A binder for this site on shikimate kinase from Lentisphaerota faced a mixed chemical problem. The surface combined acidic and basic side chains with nonpolar patches and exposed backbone, so the binder had to cover the greasy parts while leaving nearby polar groups with suitable partners. Every structure here was modelled, and every effect on binding was predicted by computation, not measured.

Target sequence: MKTSSRKNITLCGIKHAGKTSAAKALSALTGMPFADSDDALKELYCKETGTDLTVRAIFQTLGESGFRQLEVRALRDLFSGNECMIIALGGGVLSNPFLTEEDRKNFGFLCCLDVQDEVAYQRIIQNGLPPFLKDKPDPFQALCEMNRSRREMFREYADFIVEIGDAGEATPEKTAEKILAAYEENK

The starting design, a 65-residue minibinder with two helices facing the target: SKEEELRRMVEEFYEIFQEFFRLYAEAKKAGDDKEAKRVKNRFRGFVDNLEEEYLDEFLEYFEKQ

Modelled complex:
Amino acid sequence: MKTSSRKNITLCGIKHAGKTSAAKALSALTGMPFADSDDALKELYCKETGTDLTVRAIFQTLGESGFRQLEVRALRDLFSGNECMIIALGGGVLSNPFLTEEDRKNFGFLCCLDVQDEVAYQRIIQNGLPPFLKDKPDPFQALCEMNRSRREMFREYADFIVEIGDAGEATPEKTAEKILAAYEENK
Amino acid sequence: SKEEELRRMVEEFYEIFQEFFRLYAEAKKAGDDKEAKRVKNRFRGFVDNLEEEYLDEFLEYFEKQ
């Protein structure tokens, strides 16, 4: 009986949770290769069309349904590859309606980076208040409400949750160490 | 035209909504209330992600059709 199987480490969480930097730090710590789901999506688009676009431009070109279907196909390409890897998920991946239970099994050890709303807010507004918050009477409260429901979704699927409360003390390296410790305990 | 843009937006949401409805209906048919709740949470997460990351691109997609 052939028993080899892939056991990936996959990071999810809200935008600005630091998924990519934590994934890169974890890659450096473990020697496992790193992939970002948005980069995989861009690569697949370029392979199929010959056109090198940003993720936002691809969304604008394909529309919501086309983008979400491409997103899942790009993940499946990652899963069809070689050895275990570290995957940073785009913020919409877990809510993607085309993502199947079989796709989710291939995430392996799914870790949610749960950043405090204050930290997320400060990261979001570094370049000015974004459009989705600009016309809200209380932008911080609006973000908190949005993140509450998304956290519920992430917590339903995650095997482990890393709580990130102080951006000044929460380095990607420290986050990666917590993830690795949890991964080793749940192997 | 603006009417054509609106119709395309409705058709795009219809396709996505059908997929979420299918998933929800399957969970309810199976009596899996936990999965039905998960599908609802995924739908909310979908709407939030669209608003947060891609709202302008979503609207501009229809302007260029």

Each mutant was compared with the parent sequence, meaning the best design up to that point. All edits were made in the binder.

The first mutant carried F46->V, and predicted affinity fell. In helix 2 of the binder, F46 had rested against the target's E64. With valine, the complex could not be modelled confidently. The short branched side chain may have left a gap where the ring had been, and it is also less suited to a helix.

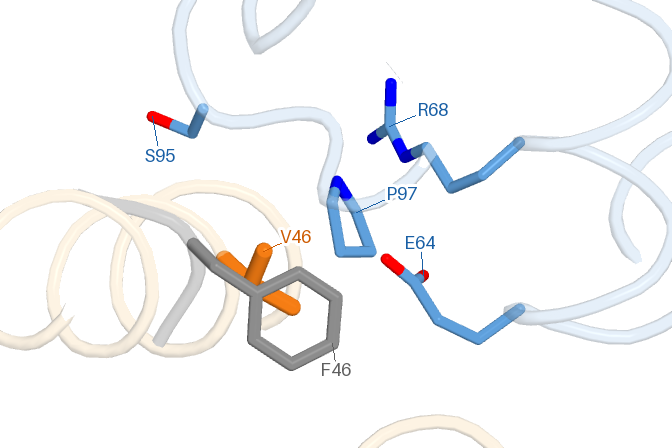
F46->V near target E64, R68, S95 and P97, with the old side chain gray, the new one orange and target residues blue. Here and below, any dashes link polar atoms that lie close in one sampled model; the discussion ignores those that don't recur across predictions.

E12->D, E19->K and E53->Q together gave weaker predicted binding. In helix 1, E12 had hydrogen-bonded to the backbone of target E64 and S65, whereas the shorter aspartate kept only the bond to E64. K19 still lay on target P97 and F98. In helix 2, Q53 gave up the glutamate's contacts with target K15 and R56 and only grazed R68. These lost contacts could explain the decline, though no edit was isolated.

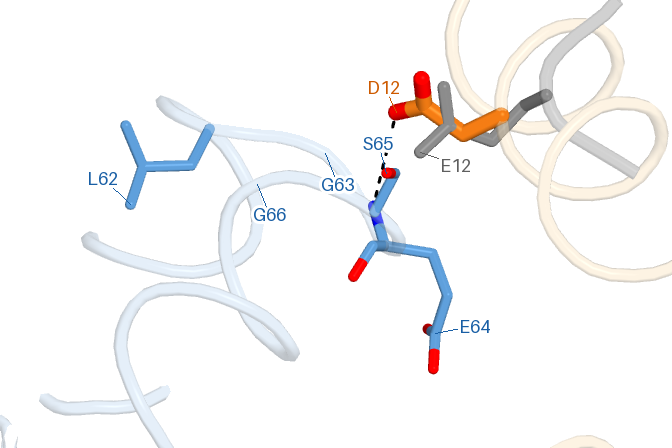
E12->D beside target L62, G63, E64, S65 and G66.

With R44->Y and E57->Y, predicted affinity decreased. Both sat in helix 2, where R44 had touched target S149 and E57 had formed a salt bridge with target R56. No reliable binding mode emerged. Tyrosine could not have supplied that charge pairing, but either edit might have been responsible.

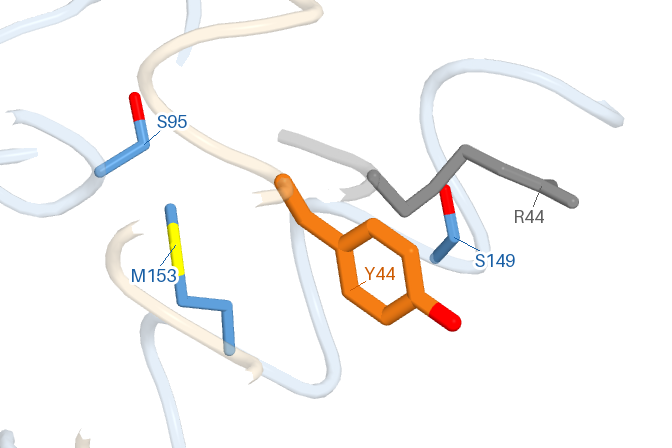
R44->Y, overlaid on the parent's pose, near target S95, S149 and M153.

The next mutant combined R44->F with Y54->K, and its predicted binding was weaker. Besides changing the residue next to target S149, it removed a helix 2 ring that had nestled among target V55, R56, F59 and F67. The new arrangement was uncertain, but lysine plausibly suited this largely nonpolar patch poorly and brought a positive charge toward R56.

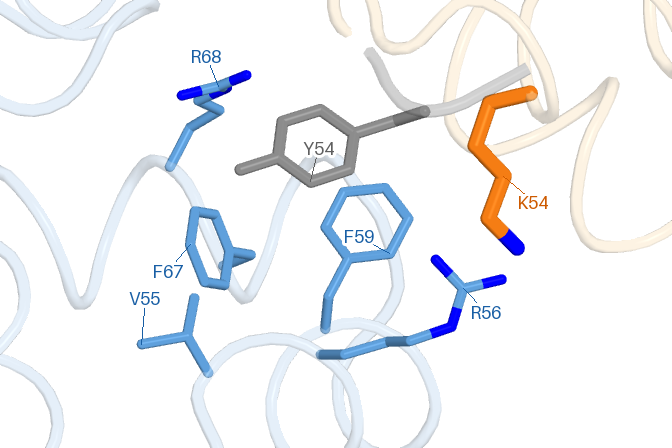
Y54->K among target V55, R56, F59, F67 and R68.

When I16->V, R42->E and F46->H were made together, predicted affinity fell sharply. Binder I16 had bridged target E64, S65, P97 and F98, while R42 had hydrogen-bonded to the backbone of target L94 and N96. The mutant had no dependable placement. Glutamate cannot donate such bonds, and the other edits reduced nonpolar bulk near target E64, so several losses may have added up.

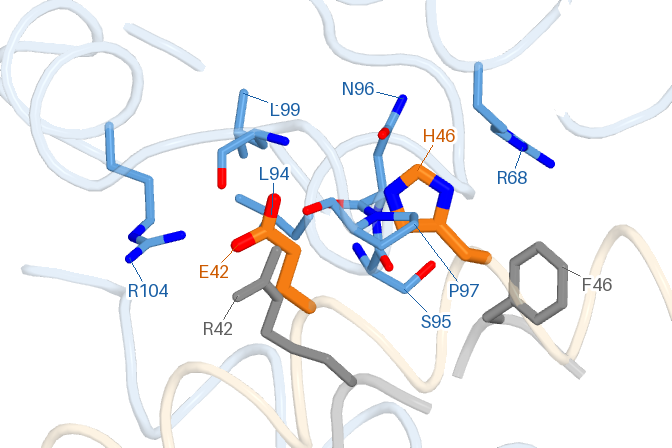
R42->E and F46->H, overlaid on the parent's pose, near target R68, L94, S95, N96, P97, L99 and R104.

Y54->E alone made predicted binding much weaker, and the model found no convincing complex. A negative charge might have complemented target R56, but the tyrosine had also covered V55, F59 and F67. The result suggested that covering those nonpolar side chains mattered more than offering a charge.

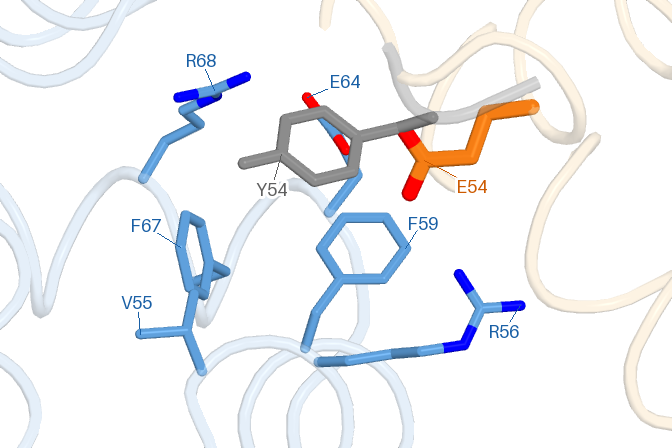
Y54->E near target V55, R56, F59, E64, F67 and R68.

The pair L23->M and E52->D brought a large decrease in predicted affinity. L23 in helix 1 had touched target P97, and E52 in helix 2 had lain against target K15 and F132 while forming a salt bridge with R150. The mutant's position was unresolved. Aspartate may have been too short for that bridge, or flexible methionine may have fitted the proline less well.

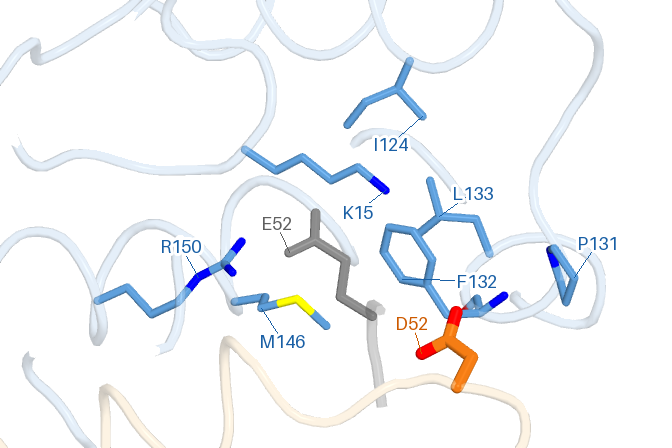
E52->D, overlaid on the parent's pose, near target K15, I124, P131, F132, L133, M146 and R150.

For R44->A with Y54->L, predicted binding was far weaker, again without a trustworthy structure. Alanine removed most of the side chain that had met target S149. Leucine kept position 54 nonpolar but lacked the ring that had faced target F59 and F67. Hydrophobicity alone may have been insufficient there, although the second edit clouded that inference.

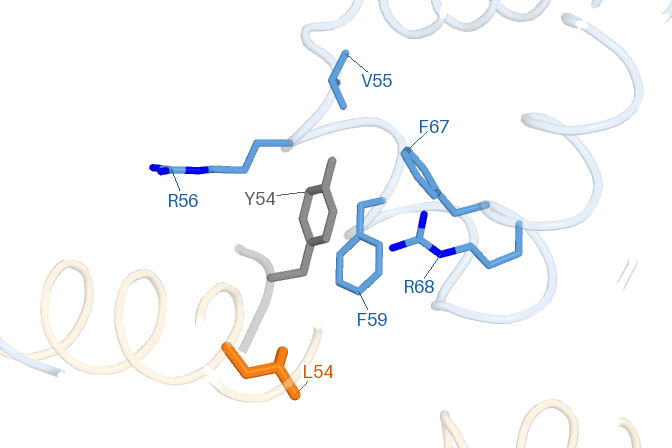
Y54->L among target V55, R56, F59, F67 and R68.

Another mutant carried E12->Q, R42->Q and G45->V, and predicted affinity rose. G45 in helix 2 had scarcely reached the target, whereas valine packed against S95, S149, R150 and M153, apparently filling vacant space. Q42 kept a hydrogen bond to the backbone of target N96 and removed a positive charge near target R104. Q12 touched target G63 but lacked the glutamate's backbone bonds in this model. Added packing and reduced repulsion were both plausible causes. All three edits entered the parent sequence.

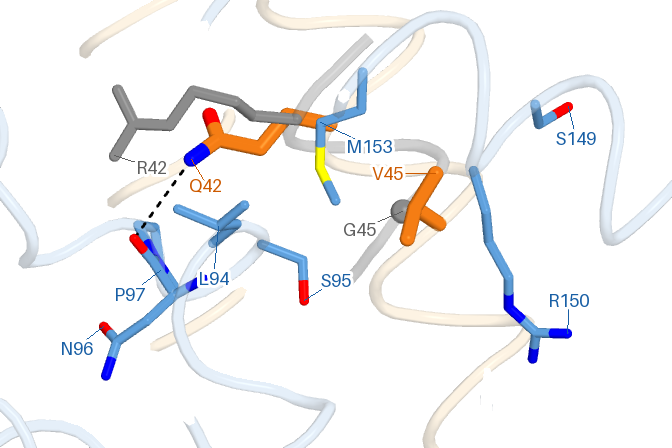
R42->Q and G45->V near target L94, S95, N96, P97, S149, R150 and M153.

F20->L, made on this new parent, caused predicted affinity to fall steeply. The helix 1 phenylalanine had lain on target P97, and the leucine mutant could not be placed with confidence. Aromatic faces pack well against proline rings, so that pairing may have been what was lost.

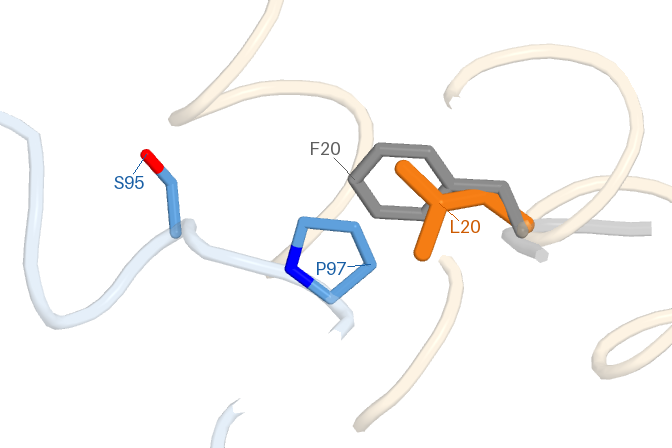
F20->L, overlaid on the parent's pose, beside target S95 and P97.

E53->A left predicted affinity essentially unchanged. In this parent, binder E53 had no persistent contact with the target, and alanine made none either, which was consistent with little being at stake. The edit was not kept.

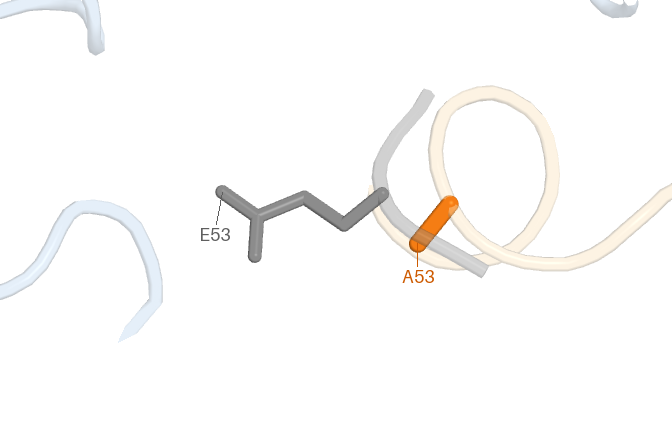
E53->A, with no target residue near enough to be drawn.

Combining F20->L, N41->Q and L59->D made predicted binding much weaker and left the binding mode undefined. In helix 2, N41 had hydrogen-bonded to the backbone of target S149, and binder L59 had touched target P131. Because F20->L had been very damaging alone, this mutant said little about the other two edits.

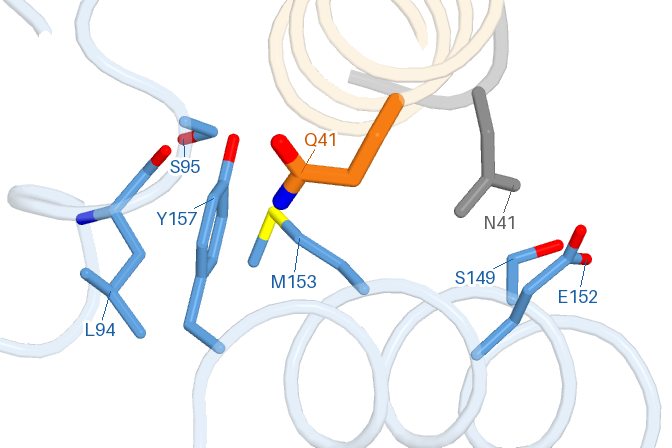
N41->Q, overlaid on the parent's pose, near target L94, S95, S149, E152, M153 and Y157.

With Y54->P, predicted affinity decreased greatly, and no credible pose was found. Proline removed the ring that had packed on target F59. It also lacks the backbone NH needed for helical hydrogen bonding, so it may have distorted helix 2.

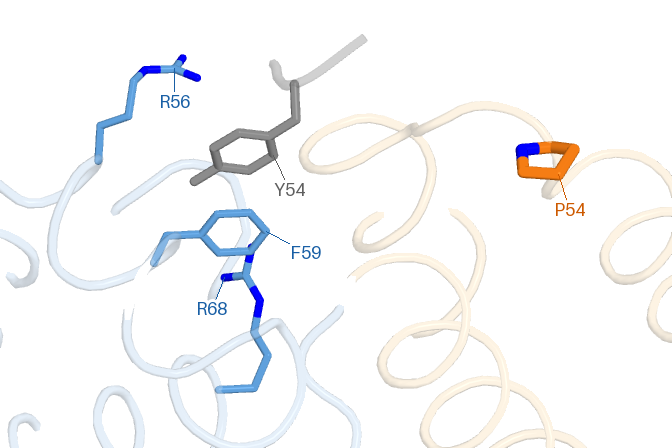
Y54->P, overlaid on the parent's pose, near target R56, F59 and R68.

F13->H, E51->R and Y54->I together produced a large fall in predicted affinity. H13 in helix 1 gained a hydrogen bond to target E64. In helix 2, however, R51 replaced a salt bridge to target K136 with a like-charge encounter and lost the contact with F132, while I54 no longer held against target F59. Those losses probably outweighed the new bond.

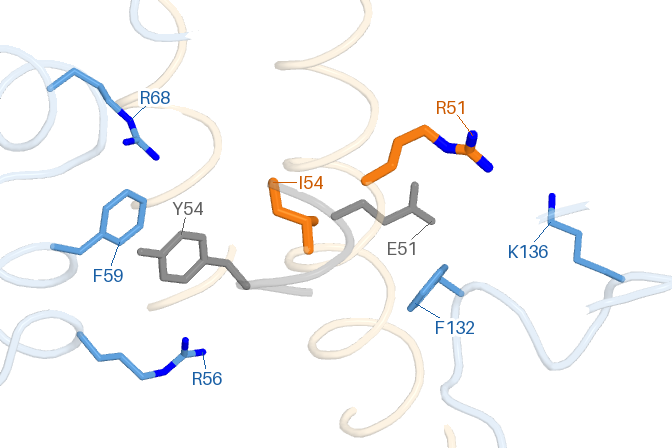
E51->R and Y54->I near target R56, F59, R68, F132 and K136.

A mutant with F13->Y and E15->I, both in helix 1, had stronger predicted binding. Tyrosine kept the ring's packing on target E64 and added a hydrogen bond to it. Isoleucine gave up the glutamate's bonds to target S65 and Q69 but still touched S65. The new hydroxyl may have helped, as may the removal of an acid near E64, but their shares could not be separated. Both edits were carried forward.

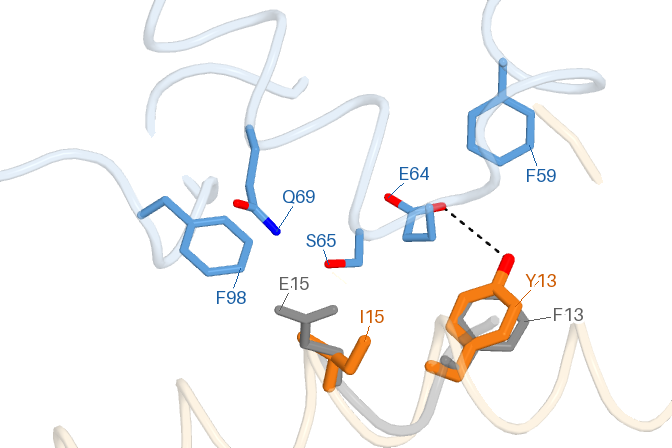
E15->I and F13->Y near target F59, E64, S65, Q69 and F98.

After N41->V, predicted affinity increased. Valine surrendered the asparagine's hydrogen bond to the backbone of target S149, kept contact with E152 and added packing on M153. Nearby, binder K37 and R38 formed salt bridges with target E152 and E156. A compact nonpolar group seemed to suit the methionine and may have let this end of helix 2 settle better. V41 joined the parent sequence.

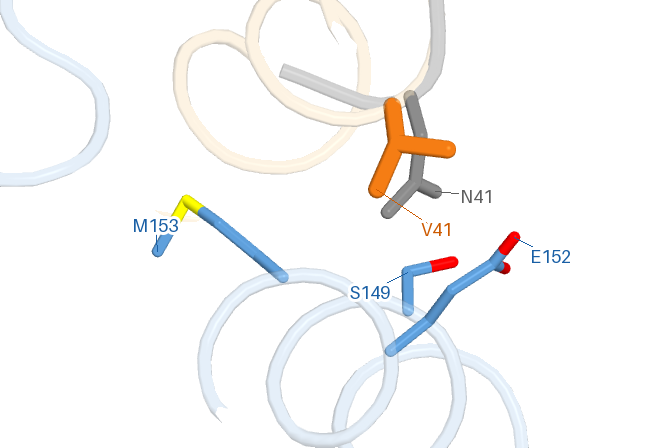
N41->V beside target S149, E152 and M153.

The edits I15->V, I16->L and E57->Q gave far weaker predicted binding. V15 and L16 kept the same target partners as the isoleucines, so their contacts offered no explanation. Q57 lost the salt bridge with target R56 and touched F59 instead. Binder Y13 also lost its bond to target E64, and R38 its bridge to E156. These polar losses were plausible causes, but no single edit could be blamed.

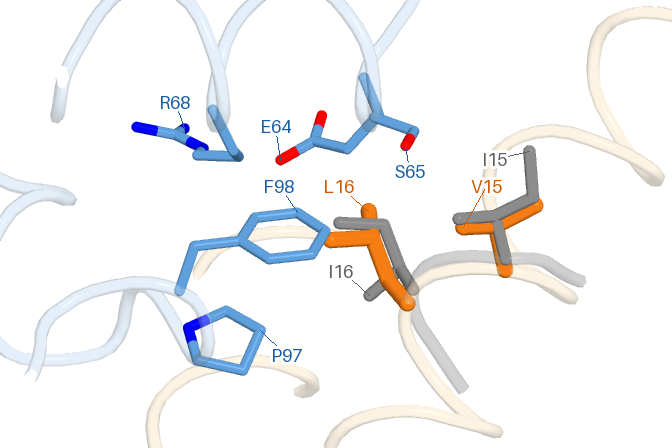
I16->L and I15->V near target E64, S65, R68, P97 and F98.

The best design carried E12->Q, F13->Y, E15->I, N41->V, R42->Q and G45->V. Its predicted binding was much stronger than that of the starting design, and its interface was modelled with confidence.

Final sequence: SKEEELRRMVEQYYIIFQEFFRLYAEAKKAGDDKEAKRVKVQFRVFVDNLEEEYLDEFLEYFEKQ

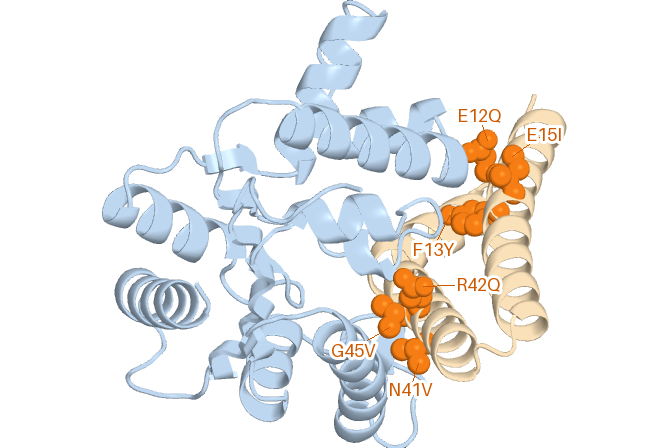
The whole final complex, with the target pale blue, the binder pale orange and side chains that differ from the start as orange spheres.

The predictions favored keeping aromatic rings at binder positions 20, 46 and 54, against target P97, E64 and F59 respectively, since every single edit at those positions lowered predicted affinity. They also favored compact nonpolar side chains on target M153, supplied by V41 and V45, although only V41 was tested alone. Around target E64 and S65, the preferred design used Q12 and Y13 as hydrogen-bond donors, with I15 and I16 for packing. Neutral Q42 bonded to the backbone of target L94 without placing a positive charge near R104.

Charge pairing completed the modelled interface, though the evidence for it came from combined edits. Binder E51, E52 and E57 met target K136, R150 and R56, while binder K37 and R38 met target E152 and E156. Position 53 tolerated alanine, even though its glutamate paired with target K15 in the final model. The predictions argued against trading the three rings for smaller or charged side chains, putting proline at position 54, and, more tentatively, shortening, neutralizing or reversing the acids that reached the target's basic residues.